Engineer: The target is a bacterial cupin domain-containing protein: MVIKFGNGEKRPDGSVSYPIKDHQSLLRHVAYRIVTPNQPFGPHEHEGDELWYILKGKAIVNIGGKISEVEEKDLIICPSGVSHGMSSDSEVLWLCIG

The starting design is an 81-residue minibinder: SFLSSDDLSDAELRERYERLQERVKRYADERVEEIREEARASGEPVDEEALREVAEGLRRALEFNRSVFEYYLEQQRARRQ

The two are predicted to dock like this:
């Protein structure tokens, strides 16, 4: 089973959600997302772990009050119930898996 | 470039922070101009919801970056005391 990027649900912010729910039950969502200088992600919190993978660019993340700089190929773990957000001075392309 | 406290004085950190905030504001201004130009080109009224979204995104980005700056300042003060 392959889900092409072009068959994902595109949102106004340029993110793309892959329609995974009819094909498996382990993950709640998988989305391609974009952070820009005027469009940070979060901060927010929820039940359920999240993984963030940086496809391109450099960012600053705030995970549970700890600030870290991240870049391409880095993996960020956002534990359930922990506040998480991302910002950058440039465009960042990334995957949000949860 | 991002904020880093490893090799920076307080003044250098503040300068980087101020440059970051100016870049974020400039990016928002550019996005506003794009929205206004789209309306002019199409003959449609300006998309007011899109303008509100730019303003809200700007506020969130400036707040986030301020909290990062304050975090790095606190780290520097802790190391000196």
């Amino acid at each position: 089973m392959v889900i092409k990027f072009g068959n994902g649900e595109k949102r106004p912010d340029g993110s793309v959600s892959y329609p995974i729910k009819d094909h498996q039950s382990l993950l709640r969502h998988v989305a391609y997302r974009i952070v820009t200088p005027n469009q940070p992600f979060g901060p927010h919190e929820h039940e359920g772990d999240e993984l963030w993978y940086i496809l391109k660019g450099k960012a600053i993340v705030n995970i549970g009050g700890k600030i870290s700089e991240v870049e391409e190929k880095d993996l960020i773990i956002c534990p359930s119930g922990v506040s998480h957000g991302m910002s950058s001075d440039s465009e960042v392309l990334w995957l949000c898996i949860g | 470039s991002f904020l880093s406290s490893d090799d920076l004085s307080d003044a250098e950190l503040r300068e980087r922070y101020e440059r970051l905030q100016e870049r974020v504001k400039r990016y928002a201004d550019e996005r506003v101009e794009e929205i206004r130009e789209e309306a002019r080109a199409s003959g449609e009224p300006v998309d007011e919801e899109a303008l509100r979204e730019v303003a809200e995104g700007l506020r969130r980005a400036l707040e986030f970056n301020r909290s990062v700056f304050e975090y790095y300042l606190e780290q520097q003060r802790a190391r000196r005391q």

Where do they meet?

Analyst: Every structure and binding change here is a computed prediction, not a measurement. Two binder helices and the N-terminal loop cover a patch of target strands and loops. On helix 2, Phe64, Val68, Tyr71 and Tyr72 lie across the strands, which present Ile60 and Ile67, while Arg60 and Ala61 meet the target loop at Pro40. Helix 1 reaches target Pro37, Asn38 and Asp89, and binder Phe2 rests near target Ile60. Each variant is compared with the reference, the best design so far.

Engineer: Which binds more strongly, Y27H/G57N or the starting design?

Analyst: The starting design is predicted to. Its Tyr27, on helix 1, lies against target Thr36, Pro37 and Asn38, while its Gly57, on helix 2, grazes target Asn38 and Pro40. The variant shrinks the ring and adds a side chain close to that loop. It has no reliable modelled placement, so its new contacts are unknown.

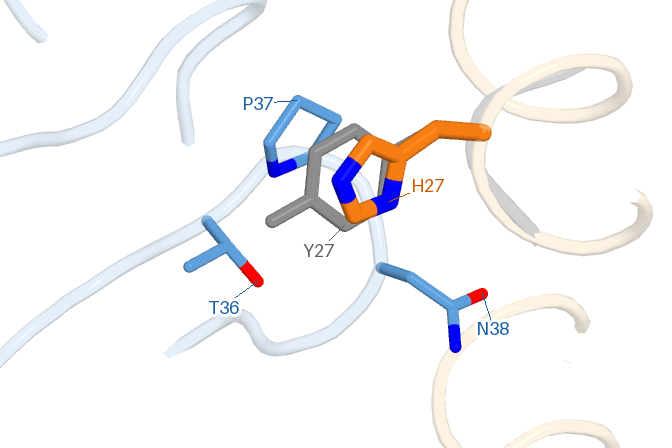
Y27H overlaid on the reference pose, with the old side chain gray, the new one orange, and target Thr36, Pro37 and Asn38 blue. In every panel, a dashed line is a polar contact in that particular model; the text goes by what most predictions agree on, which may be fewer bonds.

Engineer: True or false: F2L/Y27H/V32I changes binding very little.

Analyst: False; predicted binding deteriorates sharply. Binder Phe2 contacts target Lys58, Ala59, Ile60, Ser88 and Asp89, whereas Val32 on helix 1 has no stable contact. Shrinking both Phe2 and Tyr27 may cost the binder packing in two places, but no dependable complex emerges to show this.

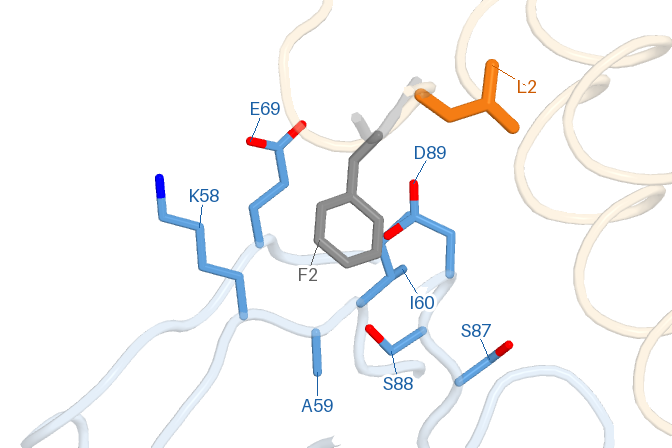
F2L beside target Lys58, Ala59, Ile60, Ser88 and Asp89.

Engineer: Is the binder improved by F2A/E34R/G57D?

Analyst: It appears not; computed binding is far worse, and the docking is uncertain. Alanine removes the binder's Phe2 ring, and aspartate puts a charge near target Pro40, where it could be costly to bury. The charge reversal at Glu34 on helix 1 lies outside the steady interface.

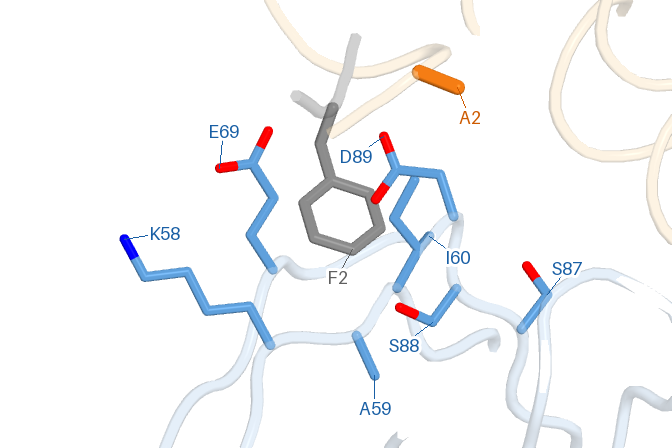
F2A with target Lys58, Ala59, Ile60 and Asp89.

Engineer: Would V54Q/G57A count as affinity maturation?

Analyst: No, it erodes predicted affinity. Val54 on helix 2 hydrogen-bonds to target Asn38 through its backbone, which glutamine could in principle also do. Even a methyl group at binder position 57 might crowd the target loop, but without a trustworthy pose either replacement could be responsible.

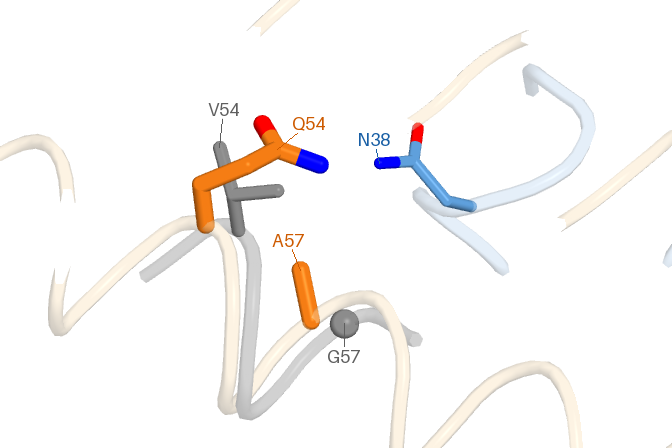
V54Q/G57A next to target Asn38.

Engineer: Would G57N/R60K hurt the binder's grip?

Analyst: Yes, it is expected to weaken binding. Binder Arg60 leans on target Pro40 and hydrogen-bonds to the backbone of Pro40 and Gly42. Lysine keeps the charge but lacks the broad guanidinium group suited to bridging carbonyls. The variant's placement is unresolved, and losing binder Gly57 may matter too.

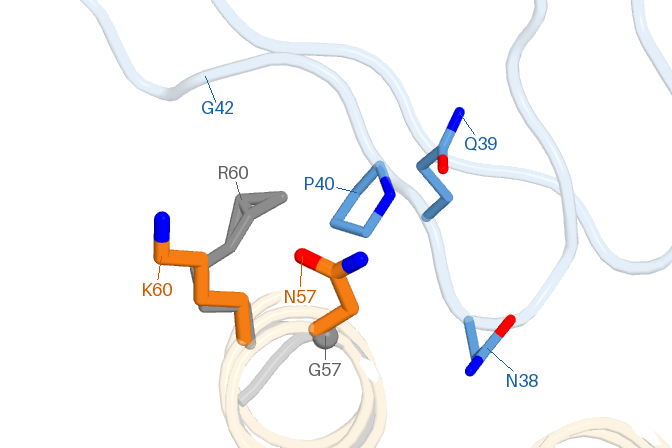
G57N/R60K along target Asn38, Gln39, Pro40 and Gly42.

Engineer: How does Y27R/A61I/Y71A rank against the reference?

Analyst: The reference binds much more strongly in the prediction. The variant gives up the rings that cover target Pro37 and Ile67, and puts a branched side chain where the binder's small Ala61 meets target Pro40. Lost packing and crowding are both plausible, though no clear binding mode is available to check.

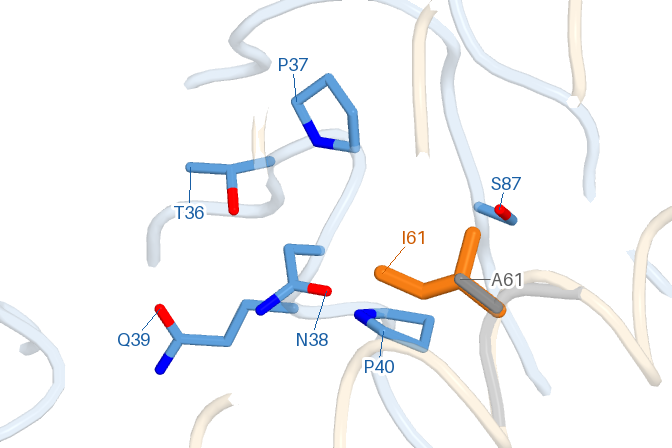
A61I overlaid on the reference pose, near target Pro37, Asn38, Pro40 and Ser87.

Engineer: True or false: L58I/Y72R makes little difference.

Analyst: False; modelled binding falls steeply, leaving no settled pose. Leu58 on helix 2 only brushes target Asn38, but binder Tyr72 both rests on target Ile67 and hydrogen-bonds to Glu69. Arginine could pair with that glutamate, yet may be a poor substitute for a ring against isoleucine.

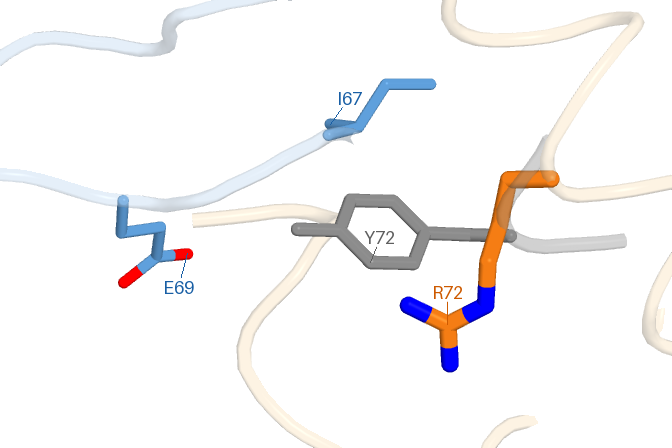
Y72R facing target Ile67 and Glu69.

Engineer: Does L3I/A28V/Y71K improve the binder?

Analyst: Apparently not; predicted binding worsens. Leu3 in the binder's loop lightly touches target Ile60 and Glu69, and Ala28 on helix 1 skims target Asn38. Replacing binder Tyr71 with lysine offers hydrophobic target Ile67 a flexible, charged partner, a possible cost, although the new contacts cannot be assigned.

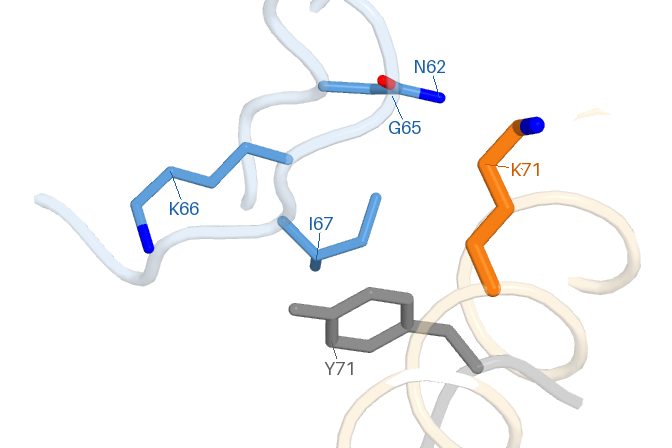
Y71K with target Asn62, Gly65, Lys66 and Ile67.

Engineer: Would L20Y/Y27H/S67T be an affinity-maturing change?

Analyst: Yes, predicted affinity rises greatly, and this variant becomes the reference. On helix 1, Leu20 contacts only target Asp89, whereas Tyr20 also reaches Ile60 and Ser88 and hydrogen-bonds to the Asp89 backbone. Binder His27 keeps target Pro37, lets go of Thr36 and exchanges packing on Asn38 for a hydrogen bond. Thr67 on helix 2 just reaches target Asn62, where serine has no lasting contact.

Elsewhere, binder Ser1 gains a hydrogen bond to target Glu69, binder Ala28 settles against target Asn38, and binder Phe2 withdraws from target Lys58, Ala59 and Ser88. Tyrosine's reach and polar tip offer an attractive explanation, but the three replacements share the credit. Y27H also appears in two losing variants, so its companions evidently matter.

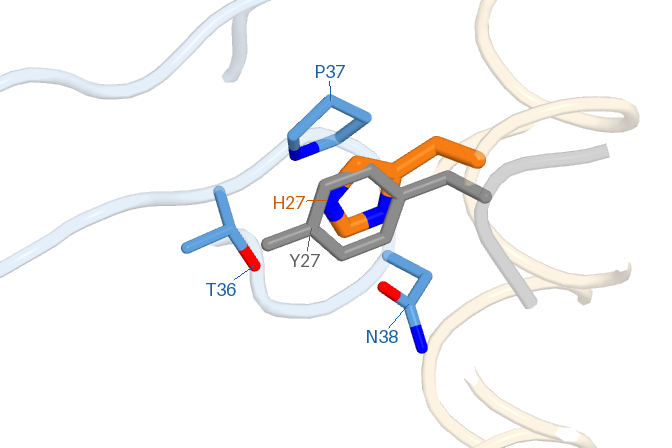
Y27H beside target Thr36, Pro37 and Asn38.

Engineer: Would G57S/F64Q loosen the new reference's grip?

Analyst: Yes, severely, according to the prediction. Binder Phe64 spreads over target Asn62, Gly85, Met86 and Ser87. A flat ring suits the shallow surface that a glycine leaves on a strand, and glutamine probably covers it poorly. Serine also adds bulk near the target loop, and the variant cannot be placed reliably.

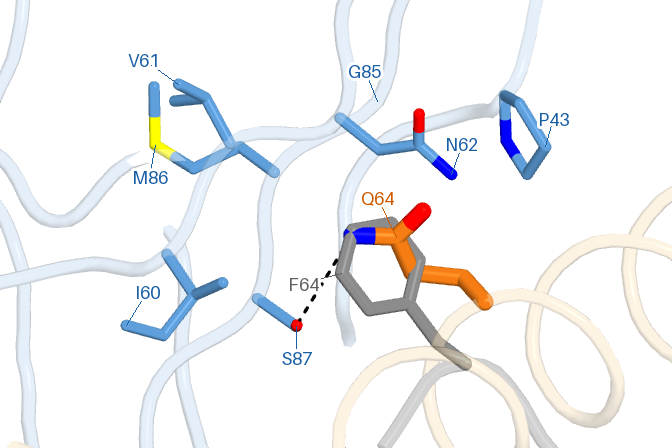
F64Q over target Asn62, Gly85, Met86 and Ser87.

Engineer: Which is stronger, A61R/V68K or the reference?

Analyst: The reference, by a wide computed margin. Binder Ala61 sits against target Pro40, and binder Val68 against target Ile60 and Ile67. Both replacements bring long, charged side chains to compact nonpolar contacts, which may be why no convincing complex is predicted.

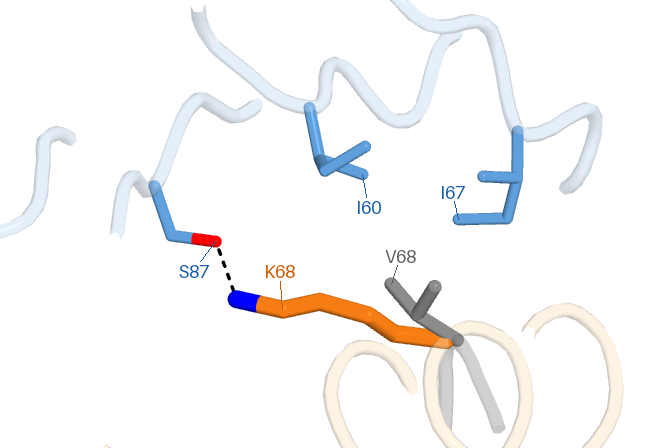
V68K with target Ile60, Ile67 and Ser87.

Engineer: True or false: S1E/F2W leaves binding about the same.

Analyst: False; expected binding deteriorates badly. Binder Ser1 hydrogen-bonds to target Glu69, which a glutamate could repel. Tryptophan may also be too large for the place binder Phe2 occupies on target Ile60. Both ideas rest on the reference, since the variant's geometry is uncertain.

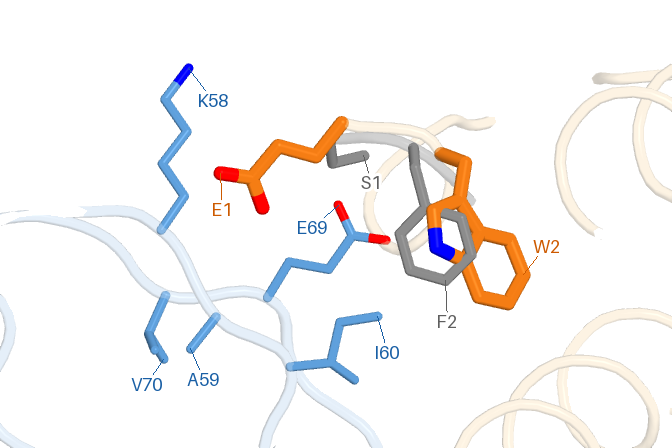
S1E/F2W overlaid on the reference pose, near target Lys58, Ile60 and Glu69.

Engineer: Is the binder better with Y20T/R60F?

Analyst: It appears not; modelled binding is much weaker, with no credible pose. Threonine is probably too short to span target Ile60, Ser88 and Asp89 as binder Tyr20 does. Phenylalanine could lie on target Pro40, but its side chain cannot supply arginine's hydrogen bonds to that loop.

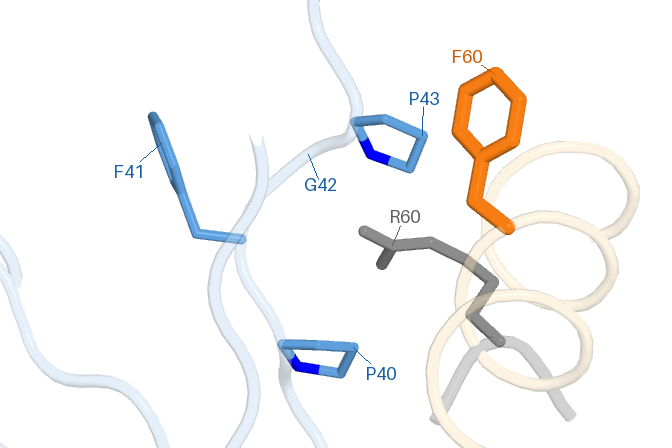
R60F beside target Pro40, Phe41, Gly42 and Pro43.

Engineer: Does V24L/G57N/R60A mature affinity?

Analyst: No, it erodes predicted affinity heavily. Val24 on helix 1 fits against target Pro37 and Asp89, and leucine needs more room. Meanwhile, the binder loses the Arg60 side chain that holds the target backbone and gains bulk at position 57. The resulting arrangement is too uncertain to separate these effects.

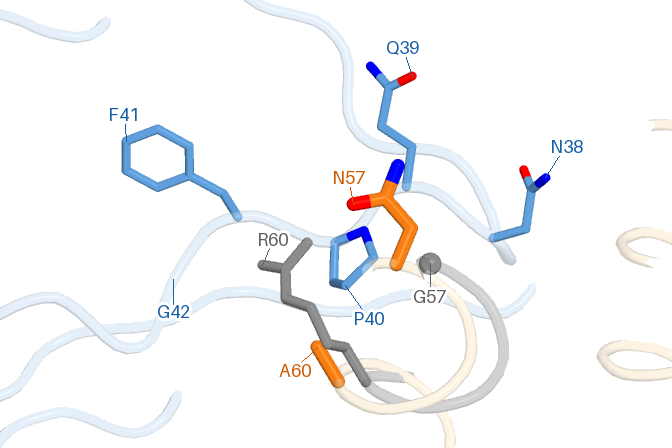
G57N/R60A along target Asn38, Pro40 and Gly42.

Engineer: Would F2Y/A61V/Y72K hurt the grip?

Analyst: Yes, it is expected to weaken it greatly. The variant adds a hydroxyl to the ring on target Ile60, enlarges the side chain facing Pro40, and removes the tyrosine serving Ile67 and Glu69. Its contacts are unresolved, but once again a positive charge at binder position 72 fails to rescue a combination.

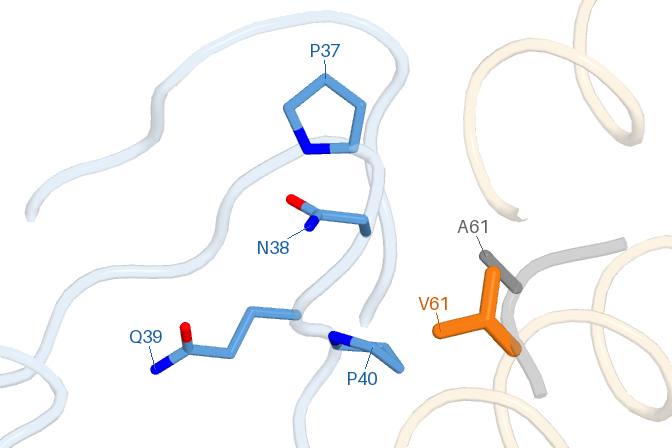
A61V near target Pro37, Asn38, Gln39 and Pro40.

Engineer: Where does A61H/N65Y rank against the reference?

Analyst: Far below it in predicted binding. Asn65 on helix 2 hydrogen-bonds to target Ser87, one helical turn from where binder Ala61 meets target Pro40. Two rings in place of these short side chains might hold the helix off the surface, though there is no firm pose to confirm it.

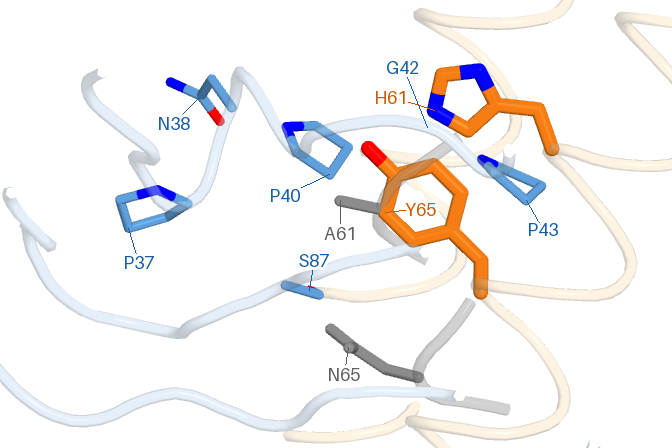
A61H/N65Y with target Pro37, Asn38, Pro40 and Ser87.

Engineer: True or false: F2L/D7N hardly changes binding.

Analyst: False; predicted binding improves, and both replacements join the reference. Where binder Phe2 rests on target Ile60, Leu2 contacts Lys58, Ala59 and Ile60, and its backbone hydrogen-bonds to target Glu69. Position 7 in the binder's loop has no persistent contact before or after, although removing its charge could contribute. Leucine may let the loop lie closer to the strand. F2L also features in an earlier, much weaker variant, so any benefit may depend on context.

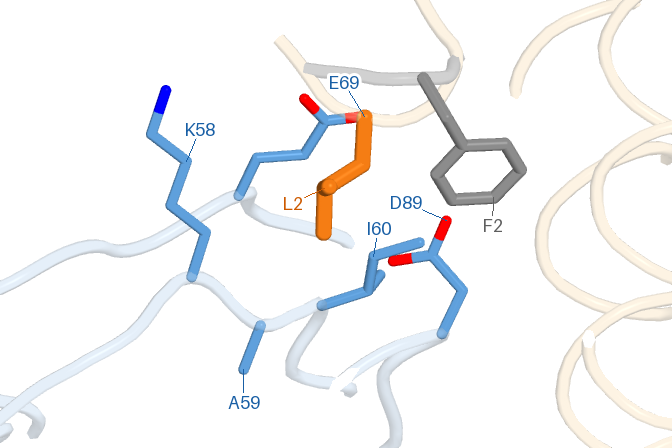
F2L beside target Lys58, Ala59, Ile60 and Glu69.

Engineer: Is the binder improved by L3N/A61F?

Analyst: It seems not; computed binding drops sharply, and the placement becomes unreliable. In the current reference, binder Leu3 lies on target Ile60 and makes a backbone hydrogen bond to Glu69. Asparagine is a poor match for that isoleucine, while phenylalanine may overfill the space by target Pro40.

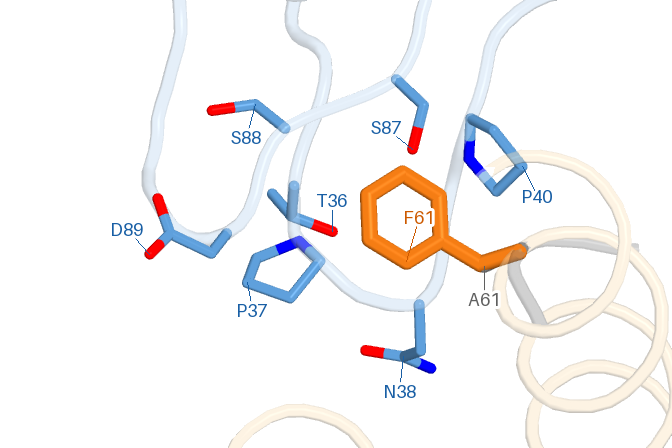
A61F overlaid on the reference pose, near target Pro37, Pro40 and Ser87.

Engineer: Would L2A/V24I/H27Y count as affinity maturation?

Analyst: No, predicted affinity declines. Binder Ala2 loses leucine's hold on target Lys58, Ala59, Ile60 and Glu69. Binder Ile24 keeps valine's contacts with target Pro37 and Asp89, and binder Tyr27 covers target Thr36, Pro37 and Asn38 without histidine's hydrogen bond. The backbone bond from binder Leu3 to target Glu69 also disappears, as does binder Tyr20's contact with target Ser88. A loosened N-terminal loop is a reasonable inference, but the helix replacements may contribute.

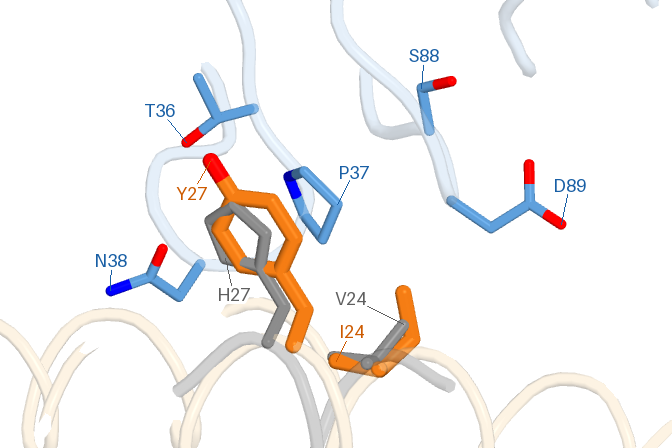
V24I/H27Y with target Thr36, Pro37, Asn38 and Asp89.

Engineer: Which design comes out best overall?

Analyst: The one carrying F2L/D7N/L20Y/Y27H/S67T, with a confidently modelled interface and far stronger predicted binding than the start: SLLSSDNLSDAELRERYERYQERVKRHADERVEEIREEARASGEPVDEEALREVAEGLRRALEFNRTVFEYYLEQQRARRQ

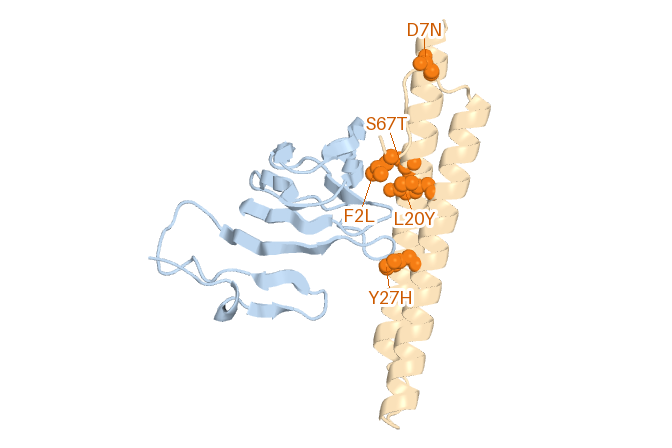
The whole final complex, with the target pale blue, the binder pale orange and side chains that differ from the start as orange spheres.

Engineer: What does this target want from a binder?

Analyst: The predictions favor a hydrophobic face on helix 2: Phe64 over target Gly85 and its neighbours, Val68 against target Ile60 and Ile67, and Tyr71 and Tyr72 on target Ile67. Hydrogen bonds surround it, from binder Arg60 to the target's Pro40 and Gly42 backbone, binder Asn65 to target Ser87, and binder Tyr72 to target Glu69.

On helix 1, they favor Tyr20 reaching from target Ile60 to Asp89, Arg23 forming a salt bridge with that aspartate, and Val24, His27 and Ala28 along target Pro37 and Asn38. In the binder's loop, Leu2 and Leu3 cover target Ile60, while their backbone and that of Ser4 hydrogen-bond to target Glu69.

They disfavor anything larger than the binder's Gly57 and Ala61, charges in place of its hydrophobic contacts, and loss of its Arg60. Every variant combines replacements, so these preferences are inferred from recurring patterns and contacts, and none is isolated.